Biochemist: The target is the bacterial diversity-generating retroelement protein Avd: MSNKEIKIIPVLYDLILWYSPKISQYPKKFKYTIGDRITNSMLEILETVIEAKYSSDQKSDFLRKANLHLEKLRFLVRLSKDLQCISIKSFEYAANKINEIGRMIGGWEKYSRQKENGQKI

The starting minibinder is: DEEEEEEEEEEPDFIEIVESLIERAKRELKKMKSPEHRKIVLKLFQKVLEIILSAVKRLGGNRPELKEELEFFKEAWKKFEKEEEEEAEE

Folding the sequences together gives this model.
């Protein structure tokens, strides 16, 4: 099995593609407020992860920023469930994917921080 | 040095990442029957590619090999977008 070959970018991209049609089904009063913020949060995470990939000495900083955007996304997705914009099943799927992405970001951030601190000497 | 065979040894080629994302988008578009849903996904995918290109350009723009990759991605995107617009008109 090659689950360990799954990387943050493909998982996040699949979440973006999976979630976008659900936002189109939000009630109008939430679609262009909560829905837009969910979309923007996912795109911000993607951008920040790519910046971390190409950074030579600031990877942990970018990854901490990505984690802050991920926490915002987690809140908005739960809010969407509480406002009945998505089903409980959809919420559980999205929450599980957000947790999976968070574990990958956190592990990469810890590794990068230790490596950057070791390079000071 | 003494380690380095961890896991990140085979960084995927940036071209491979973008090509994979394009294929995933094509697969999802074929499942969609609603022209509005297809339009939403196309615009979202365009934003994704613009974000990727901008980040790579900002952080790696002085690398000659990344400049060639950026031009390759722009051409791949133009071809993809043209094919999807022609399909949507029919």
């Amino acid at each position: 099995m090659s689950n360990k070959e799954i990387k943050i970018i493909p998982v996040l991209y699949d979440l973006i593609l999976w979630y976008s049609p659900k936002i189109s089904q939000y009630p109008k009063k939430f679609k262009y407020t909560i829905g837009d913020r969910i979309t923007n949060s996912m795109l911000e995470i993607l951008e920040t992860v790519i910046e971390a990939k190409y950074s030579s000495d600031q990877k942990s900083d970018f990854l901490r920023k990505a984690n802050l955007h991920l926490e915002k996304l987690r809140f908005l997705v739960r809010l969407s469930k509480d406002l009945q914009c998505i089903s409980i099943k959809s919420f559980e799927y999205a929450a599980n994917k957000i947790n999976e992405i968070g574990r990958m970001i956190g592990g990469w951030e810890k590794y990068s921080r230790q490596k950057e601190n070791g390079q000071k000497i | 040095d003494e380690e380095e065979e961890e896991e990140e040894e085979e960084e995927p080629d940036f071209i491979e990442i973008v090509e994979s994302l394009i294929e995933r988008a094509k697969r999802e578009l074929k499942k969609m029957k609603s022209p509005e849903h297809r339009k939403i996904v196309l615009k979202l995918f365009q934003k994704v590619l613009e974000i990727i290109l901008s980040a790579v350009k900002r952080l790696g723009g002085n690398r000659p090999e990344l400049k060639e990759e950026l031009e390759f991605f722009k051409e791949a995107w133009k071809k993809f977008e043209k094919e999807e617009e022609e399909e949507a008109e029919e």

All structures and binding effects here are computed predictions, not experimental measurements.

What do the binder substitutions E10R, F45Y and V56W do?

Structural biologist: Predicted affinity decreases. In helix 2, F45 originally rests against target Y13 and V56 against target Y54, while loop residue E10 has no stable partner. The variant cannot be placed reliably, so the cause is unclear. The starting design remains the reference.

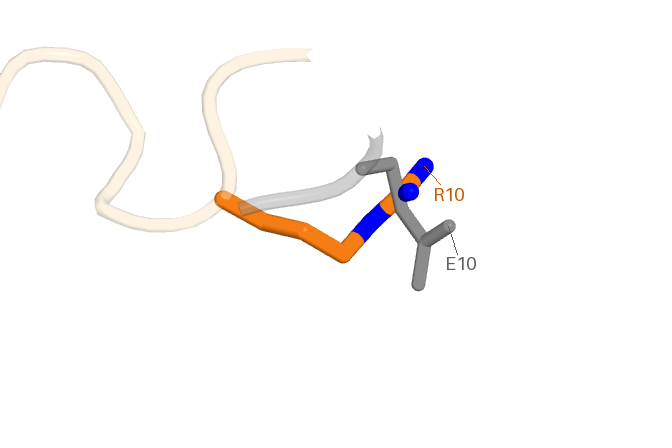
E10R, overlaid on the earlier pose, has no target residue near enough to draw; close-ups show old side chains gray, new ones orange and target residues blue. Dashes in these pictures mark polar contacts in a single prediction; the text counts only contacts that most of the models share.

Biochemist: What about E8Y, L21M and L59W?

Structural biologist: Predicted binding is essentially unchanged, though the pose is uncertain. In the reference, L21 in helix 1 meets target Y13, L59 in helix 2 meets target E51 and Y54, and loop residue E8 is free. Their replacements' contacts cannot be judged, and none is kept.

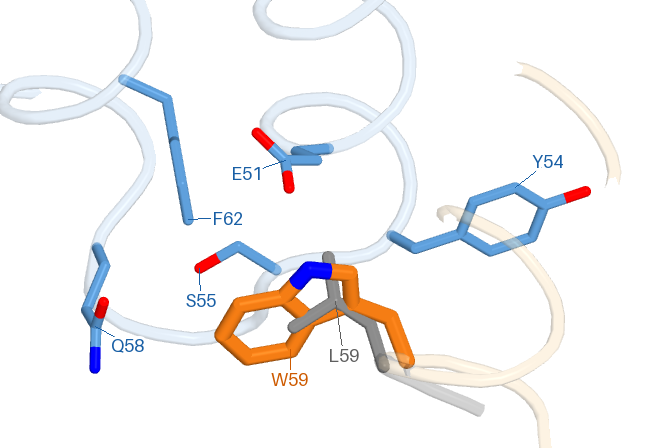
L59W with target E51, Y54, S55 and F62.

Biochemist: And E28H, I40A and A55V?

Structural biologist: The modelled interaction gets stronger. In helix 1, H28 settles against target L17, which the glutamate only grazes. In helix 2, position 40 trades a faint contact with target S24 for one with S20, and V55 adds target E51 to I50. Fuller packing may help, although the pose also shifts. This becomes the reference.

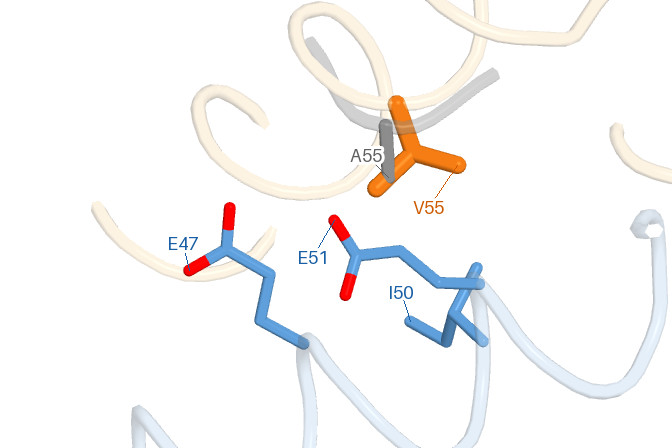
A55V with target E47, I50 and E51.

Biochemist: Next come H28R, V41L and I51K.

Structural biologist: That ranks worse, with no dependable pose. In the reference, H28 and, faintly, V41 touch target L17, while I51 in helix 2 lies against target L43 and E47. Lysine could suit the glutamate but not the leucine, though that is conjecture. The reference stays.

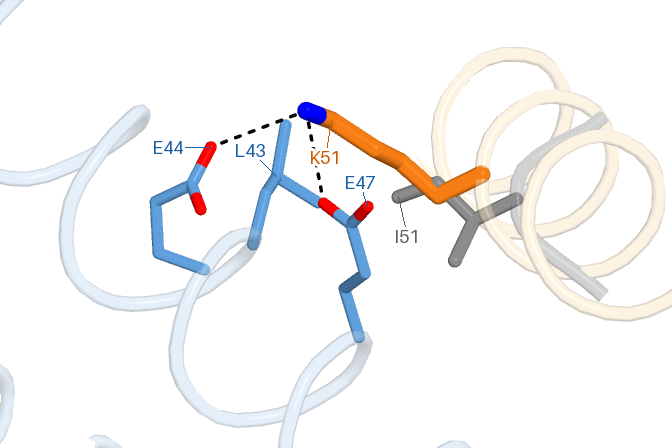
I51K with target L43, E44 and E47.

Biochemist: How do D13E and L44V fare?

Structural biologist: Predicted affinity increases. In helix 1, the longer E13 keeps the salt bridge to target K53 and also lies along that side chain. V44 in helix 2 retains target I16 but exchanges L17 and L43 for S20. The pose shifts, bringing binder V41 against target P21, so the smaller side chain may let the helix seat better. Both substitutions carry forward.

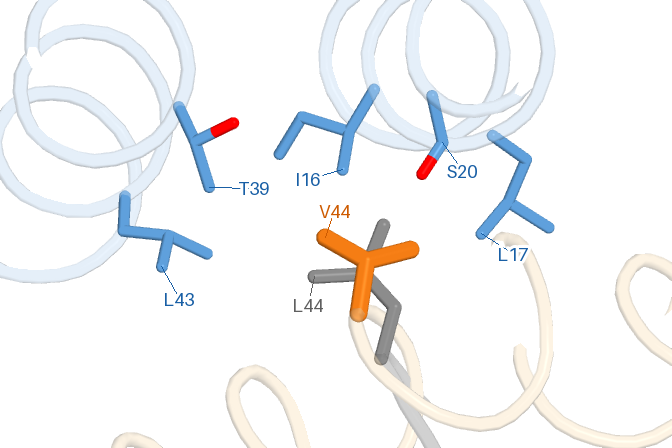
L44V with target I16, L17, S20 and L43.

Biochemist: What follows from L21V, R24N and V56I?

Structural biologist: Predicted binding is reduced. In helix 1, N24 replaces arginine's salt bridge to target D14 with a hydrogen bond and loses target P10. V21 still holds target Y13, while I56 loses a marginal contact with target Y54. Binder R27 takes over the salt bridge in a shifted pose, so the cause is ambiguous. These are dropped.

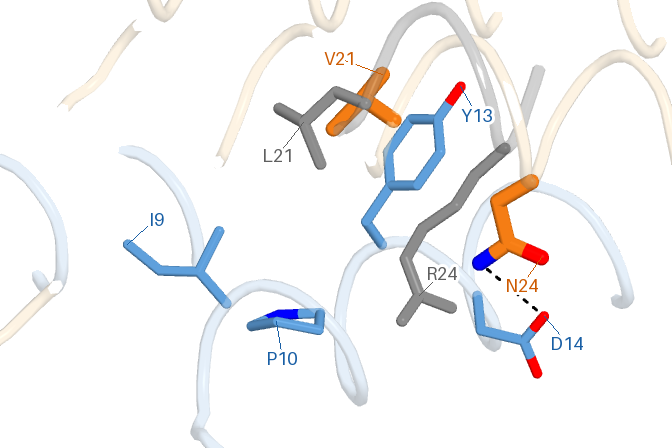
R24N and L21V with target P10, Y13 and D14.

Biochemist: And E5S, E13L and L59I?

Structural biologist: The ranking hardly moves. L13 still lies against target K53 without a salt bridge, suggesting that the charge is dispensable. I59 keeps target Y54 but loses E51, and loop position 5 stays unengaged. The reference stands.

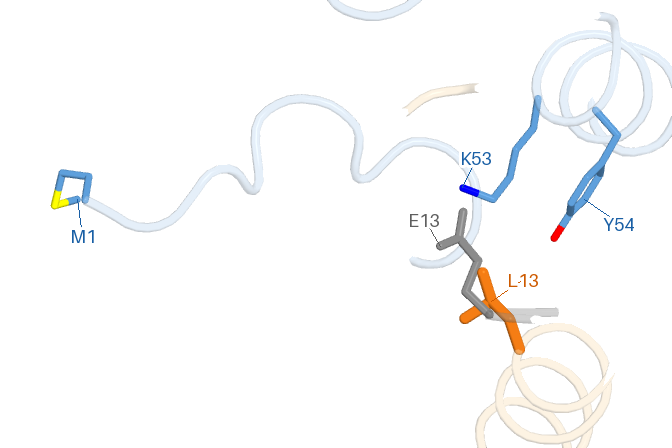
E13L with target M1, K53 and Y54.

Biochemist: What about L21A, V48I and E50Q?

Structural biologist: These are predicted to strengthen binding. I48 in helix 2 adds target I16 to Y13 and L46, plausibly filling that hydrophobic patch better. A21 still touches target Y13, whose backbone hydrogen bond passes from binder position 21 to I17 as the pose shifts. Position 50 makes no lasting contact either way. All three enter the reference.

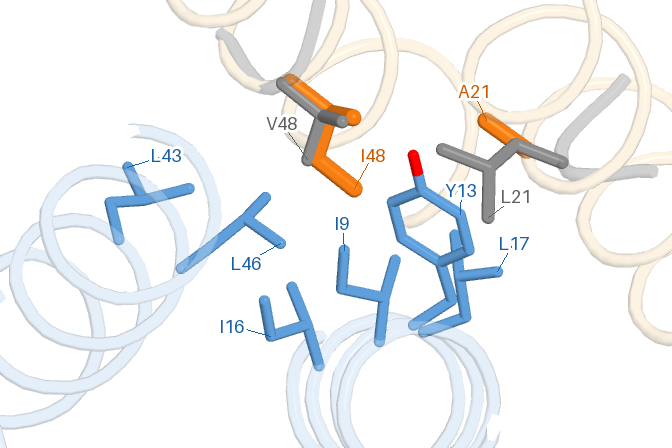
V48I and L21A with target Y13, I16 and L46.

Biochemist: Then A40S, V55F and L59I?

Structural biologist: The modelled interaction gets weaker. S40 hydrogen-bonds to target S20, where alanine simply packs, and F55 adds target Y54, but I59 loses target E51 and has no partner left. Burying a hydroxyl or a bulky ring may cost more than the new contacts repay. Nothing is kept.

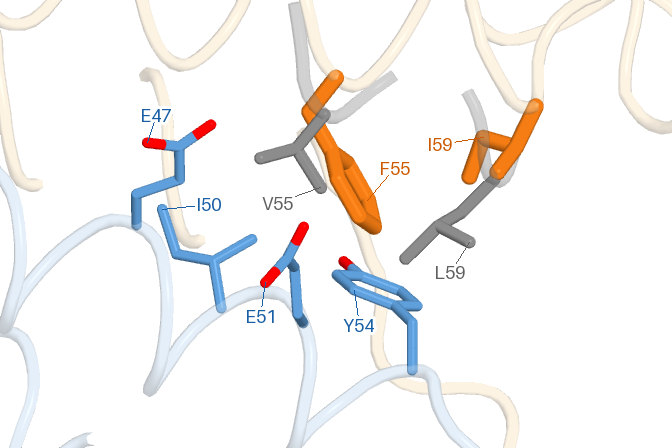
V55F and L59I with target E47, I50, E51 and Y54.

Biochemist: What do S20F, E36Y and I51L give?

Structural biologist: Predicted affinity decreases sharply. F20 in helix 1 adds target P10 to Y13, while binder R24 loses its packing with P10 and D14, possibly through crowding. Y36 in helix 2 trades a hydrogen bond to target Q25 for bonds to K31 and the S24 backbone. L51 keeps isoleucine's partners. The reference is unaltered.

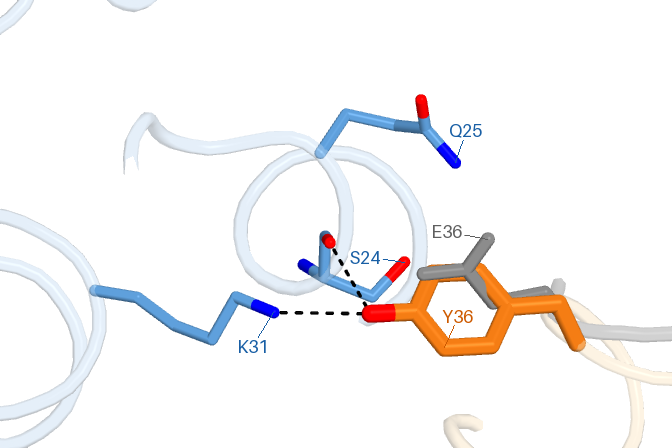
E36Y with target S24, Q25 and K31.

Biochemist: How about F14V and I52F?

Structural biologist: The pair ranks worse. V14 in helix 1 still touches target Y54 but loses the backbone hydrogen bond. F52 in helix 2 presses on target I50, which isoleucine only skims. Several helix 1 contacts vanish, hinting at poorer seating, and both substitutions are discarded.

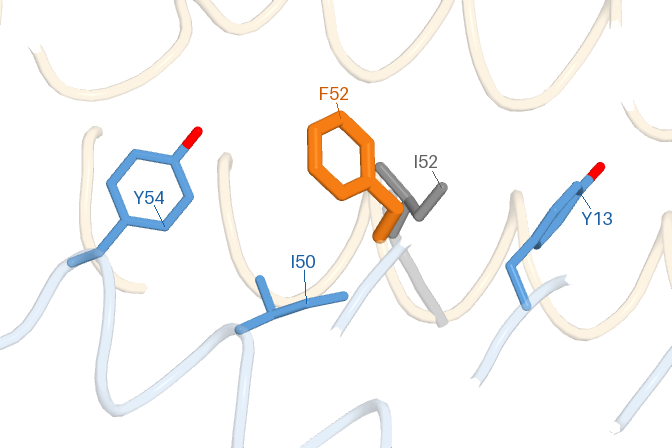
I52F with target Y13, I50 and Y54.

Biochemist: And F14S, I17L, S20D and L59F?

Structural biologist: Predicted binding is improved. F59 reaches beyond target E51 to Y54, S55 and F62, a plausible setting for an aromatic ring. S14 gives up packing against target Y54 but keeps the backbone hydrogen bond. Binder L17 also releases Y54, retaining target I9, Y13 and K53, and D20 stays against Y13. No substitution is isolated, and all four join the reference.

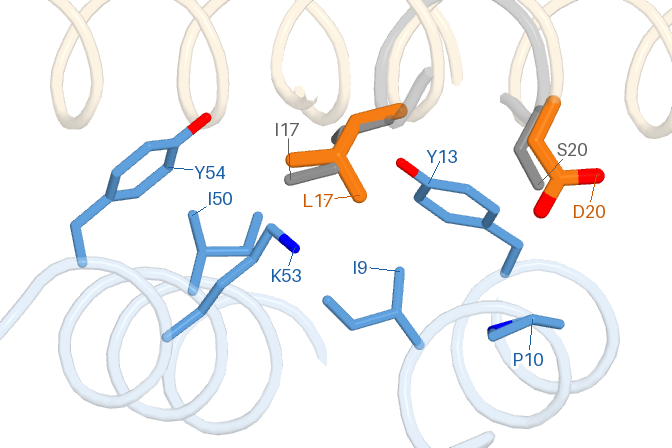
I17L and S20D with target I9, Y13, K53 and Y54.

Biochemist: What happens with E5D, S14R, H37F and I51F?

Structural biologist: The variant ranks much worse. R14 loses the backbone hydrogen bond to target Y54, and F37 in helix 2 cannot make histidine's hydrogen bond to target Q25. F51 leaves target L43 for I50 and E51, keeping E47, while position 5 remains free. Lost polar pairing and altered packing could both matter. The reference holds.

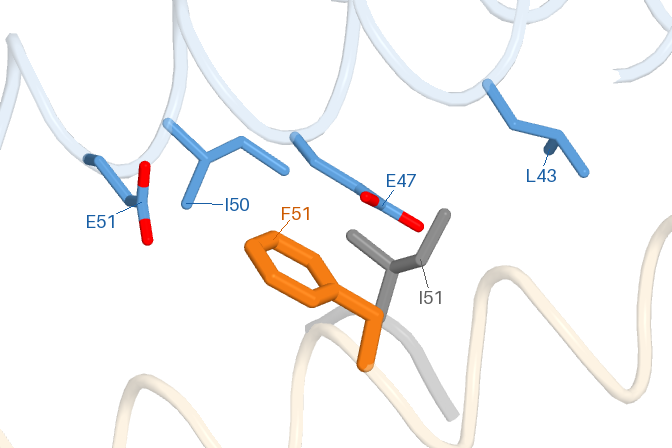
I51F with target L43, E47, I50 and E51.

Biochemist: And E7L with R58K?

Structural biologist: Predicted affinity stays about level. In helix 2, arginine bridges target E47 and E51, whereas K58 pairs only with E51, which apparently suffices. Loop position 7 is unengaged before and after. Neither is adopted.

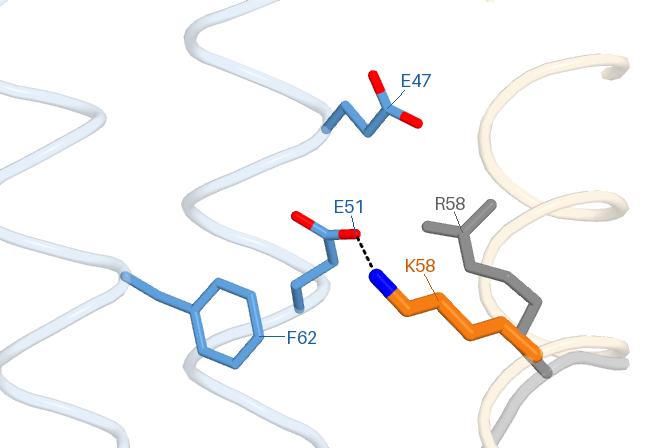
R58K with target E47, E51 and F62.

Biochemist: What about V41Q, I51V and R58K?

Structural biologist: They are predicted to weaken binding greatly. Q41 in helix 2 swaps packing against target P21 for hydrogen bonds to target S20 and the L17 backbone. V51 adds target L46 to L43 and E47, and K58 again loses E47. Since R58K is tolerated in the previous step, suspicion falls on the other two. The reference stays.

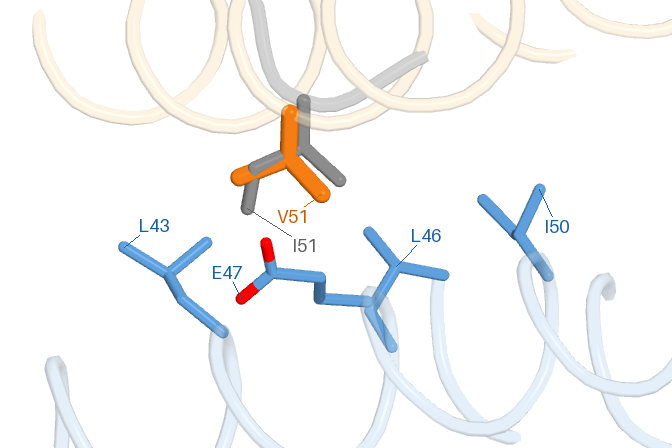
I51V with target L43, L46 and E47.

Biochemist: And V41Q with E10I?

Structural biologist: The modelled interaction gets much weaker. Q41 again leaves target P21 for those hydrogen bonds, and binder A25 again loses target L17. Loop position 10 has no stable contact either way, so glutamine is the likelier cause, perhaps being too long and polar for this spot. Both are dropped.

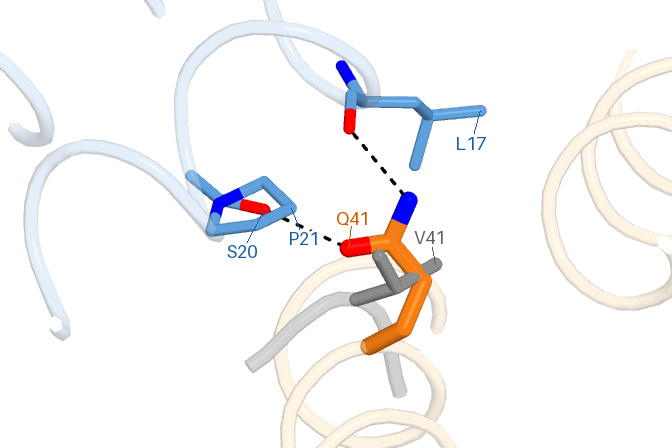
V41Q with target L17, S20 and P21.

Biochemist: How do A25V and R58K compare?

Structural biologist: Predicted binding is effectively unchanged. V25 in helix 1 touches target L17 as alanine does, and K58 keeps only target E51. Binder I48 and I52 shed some packing without evident cost. The reference remains.

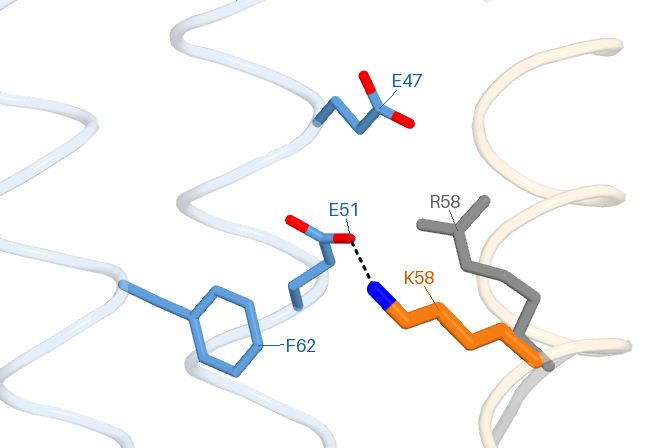
R58K with target E47, E51 and F62.

Biochemist: And R24A with E36K?

Structural biologist: This ranks about the same. A24 loses the salt bridge to target D14 and the contact with P10, and only brushes Y13. K36 stays against target S24 and adds a hydrogen bond to its backbone, but approaches the like-charged K31. Unless these effects cancel, R24 matters less than its contacts suggest. Neither is kept.

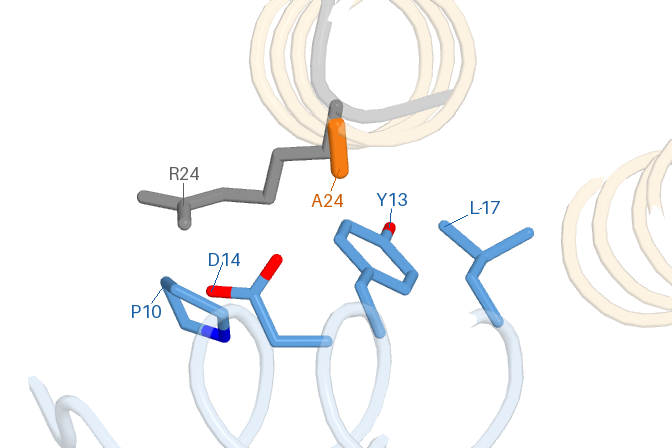
R24A with target P10, Y13, D14 and L17.

Biochemist: Which design is best overall?

Structural biologist: The one from the step with F14S, I17L, S20D and L59F. It ranks far better than the start, and its predicted interface is confident.

Its sequence is: DEEEEEEEEEEPESIELVEDAIERAKRHLKKMKSPEHRKAVLKVFQKILQIILSVVKRFGGNRPELKEELEFFKEAWKKFEKEEEEEAEE

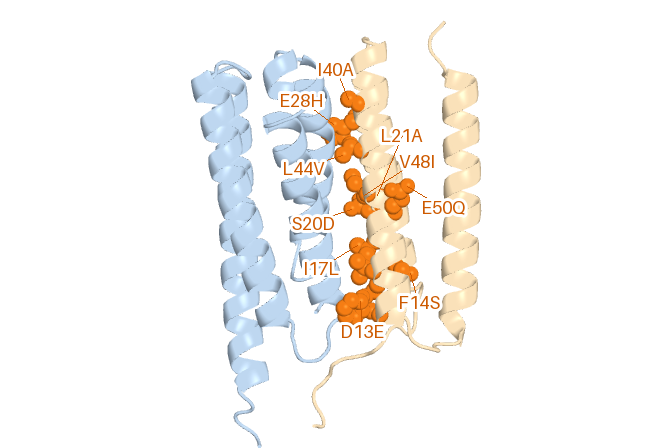
The final complex, with the target pale blue, the binder pale orange and side chains that differ from the start as orange spheres.

Biochemist: What does this target want from a binder?

Structural biologist: The predictions favor a largely nonpolar helix 2: compact A40, V41 and V44 against target I16, S20 and P21, I48 against Y13 and L46, I51 against L43 and E47, V55 against I50, and aromatic F59 beside Y54 and F62. From helix 1, they favor leucine at 17 and alanine at 21 around target Y13, and histidine at 28 against target L17.

Polar support comes from binder H37 with target Q25, backbone hydrogen bonds to target Y13 and Y54, and arginine or lysine at 58 facing target E51. The salt bridges from binder positions 13 and 24 appear negotiable.

The predictions argue against glutamine at 41 and, less directly, against replacing I51 or putting phenylalanine at 20, 52 or 55. Because substitutions come in groups, these individual preferences remain inferences.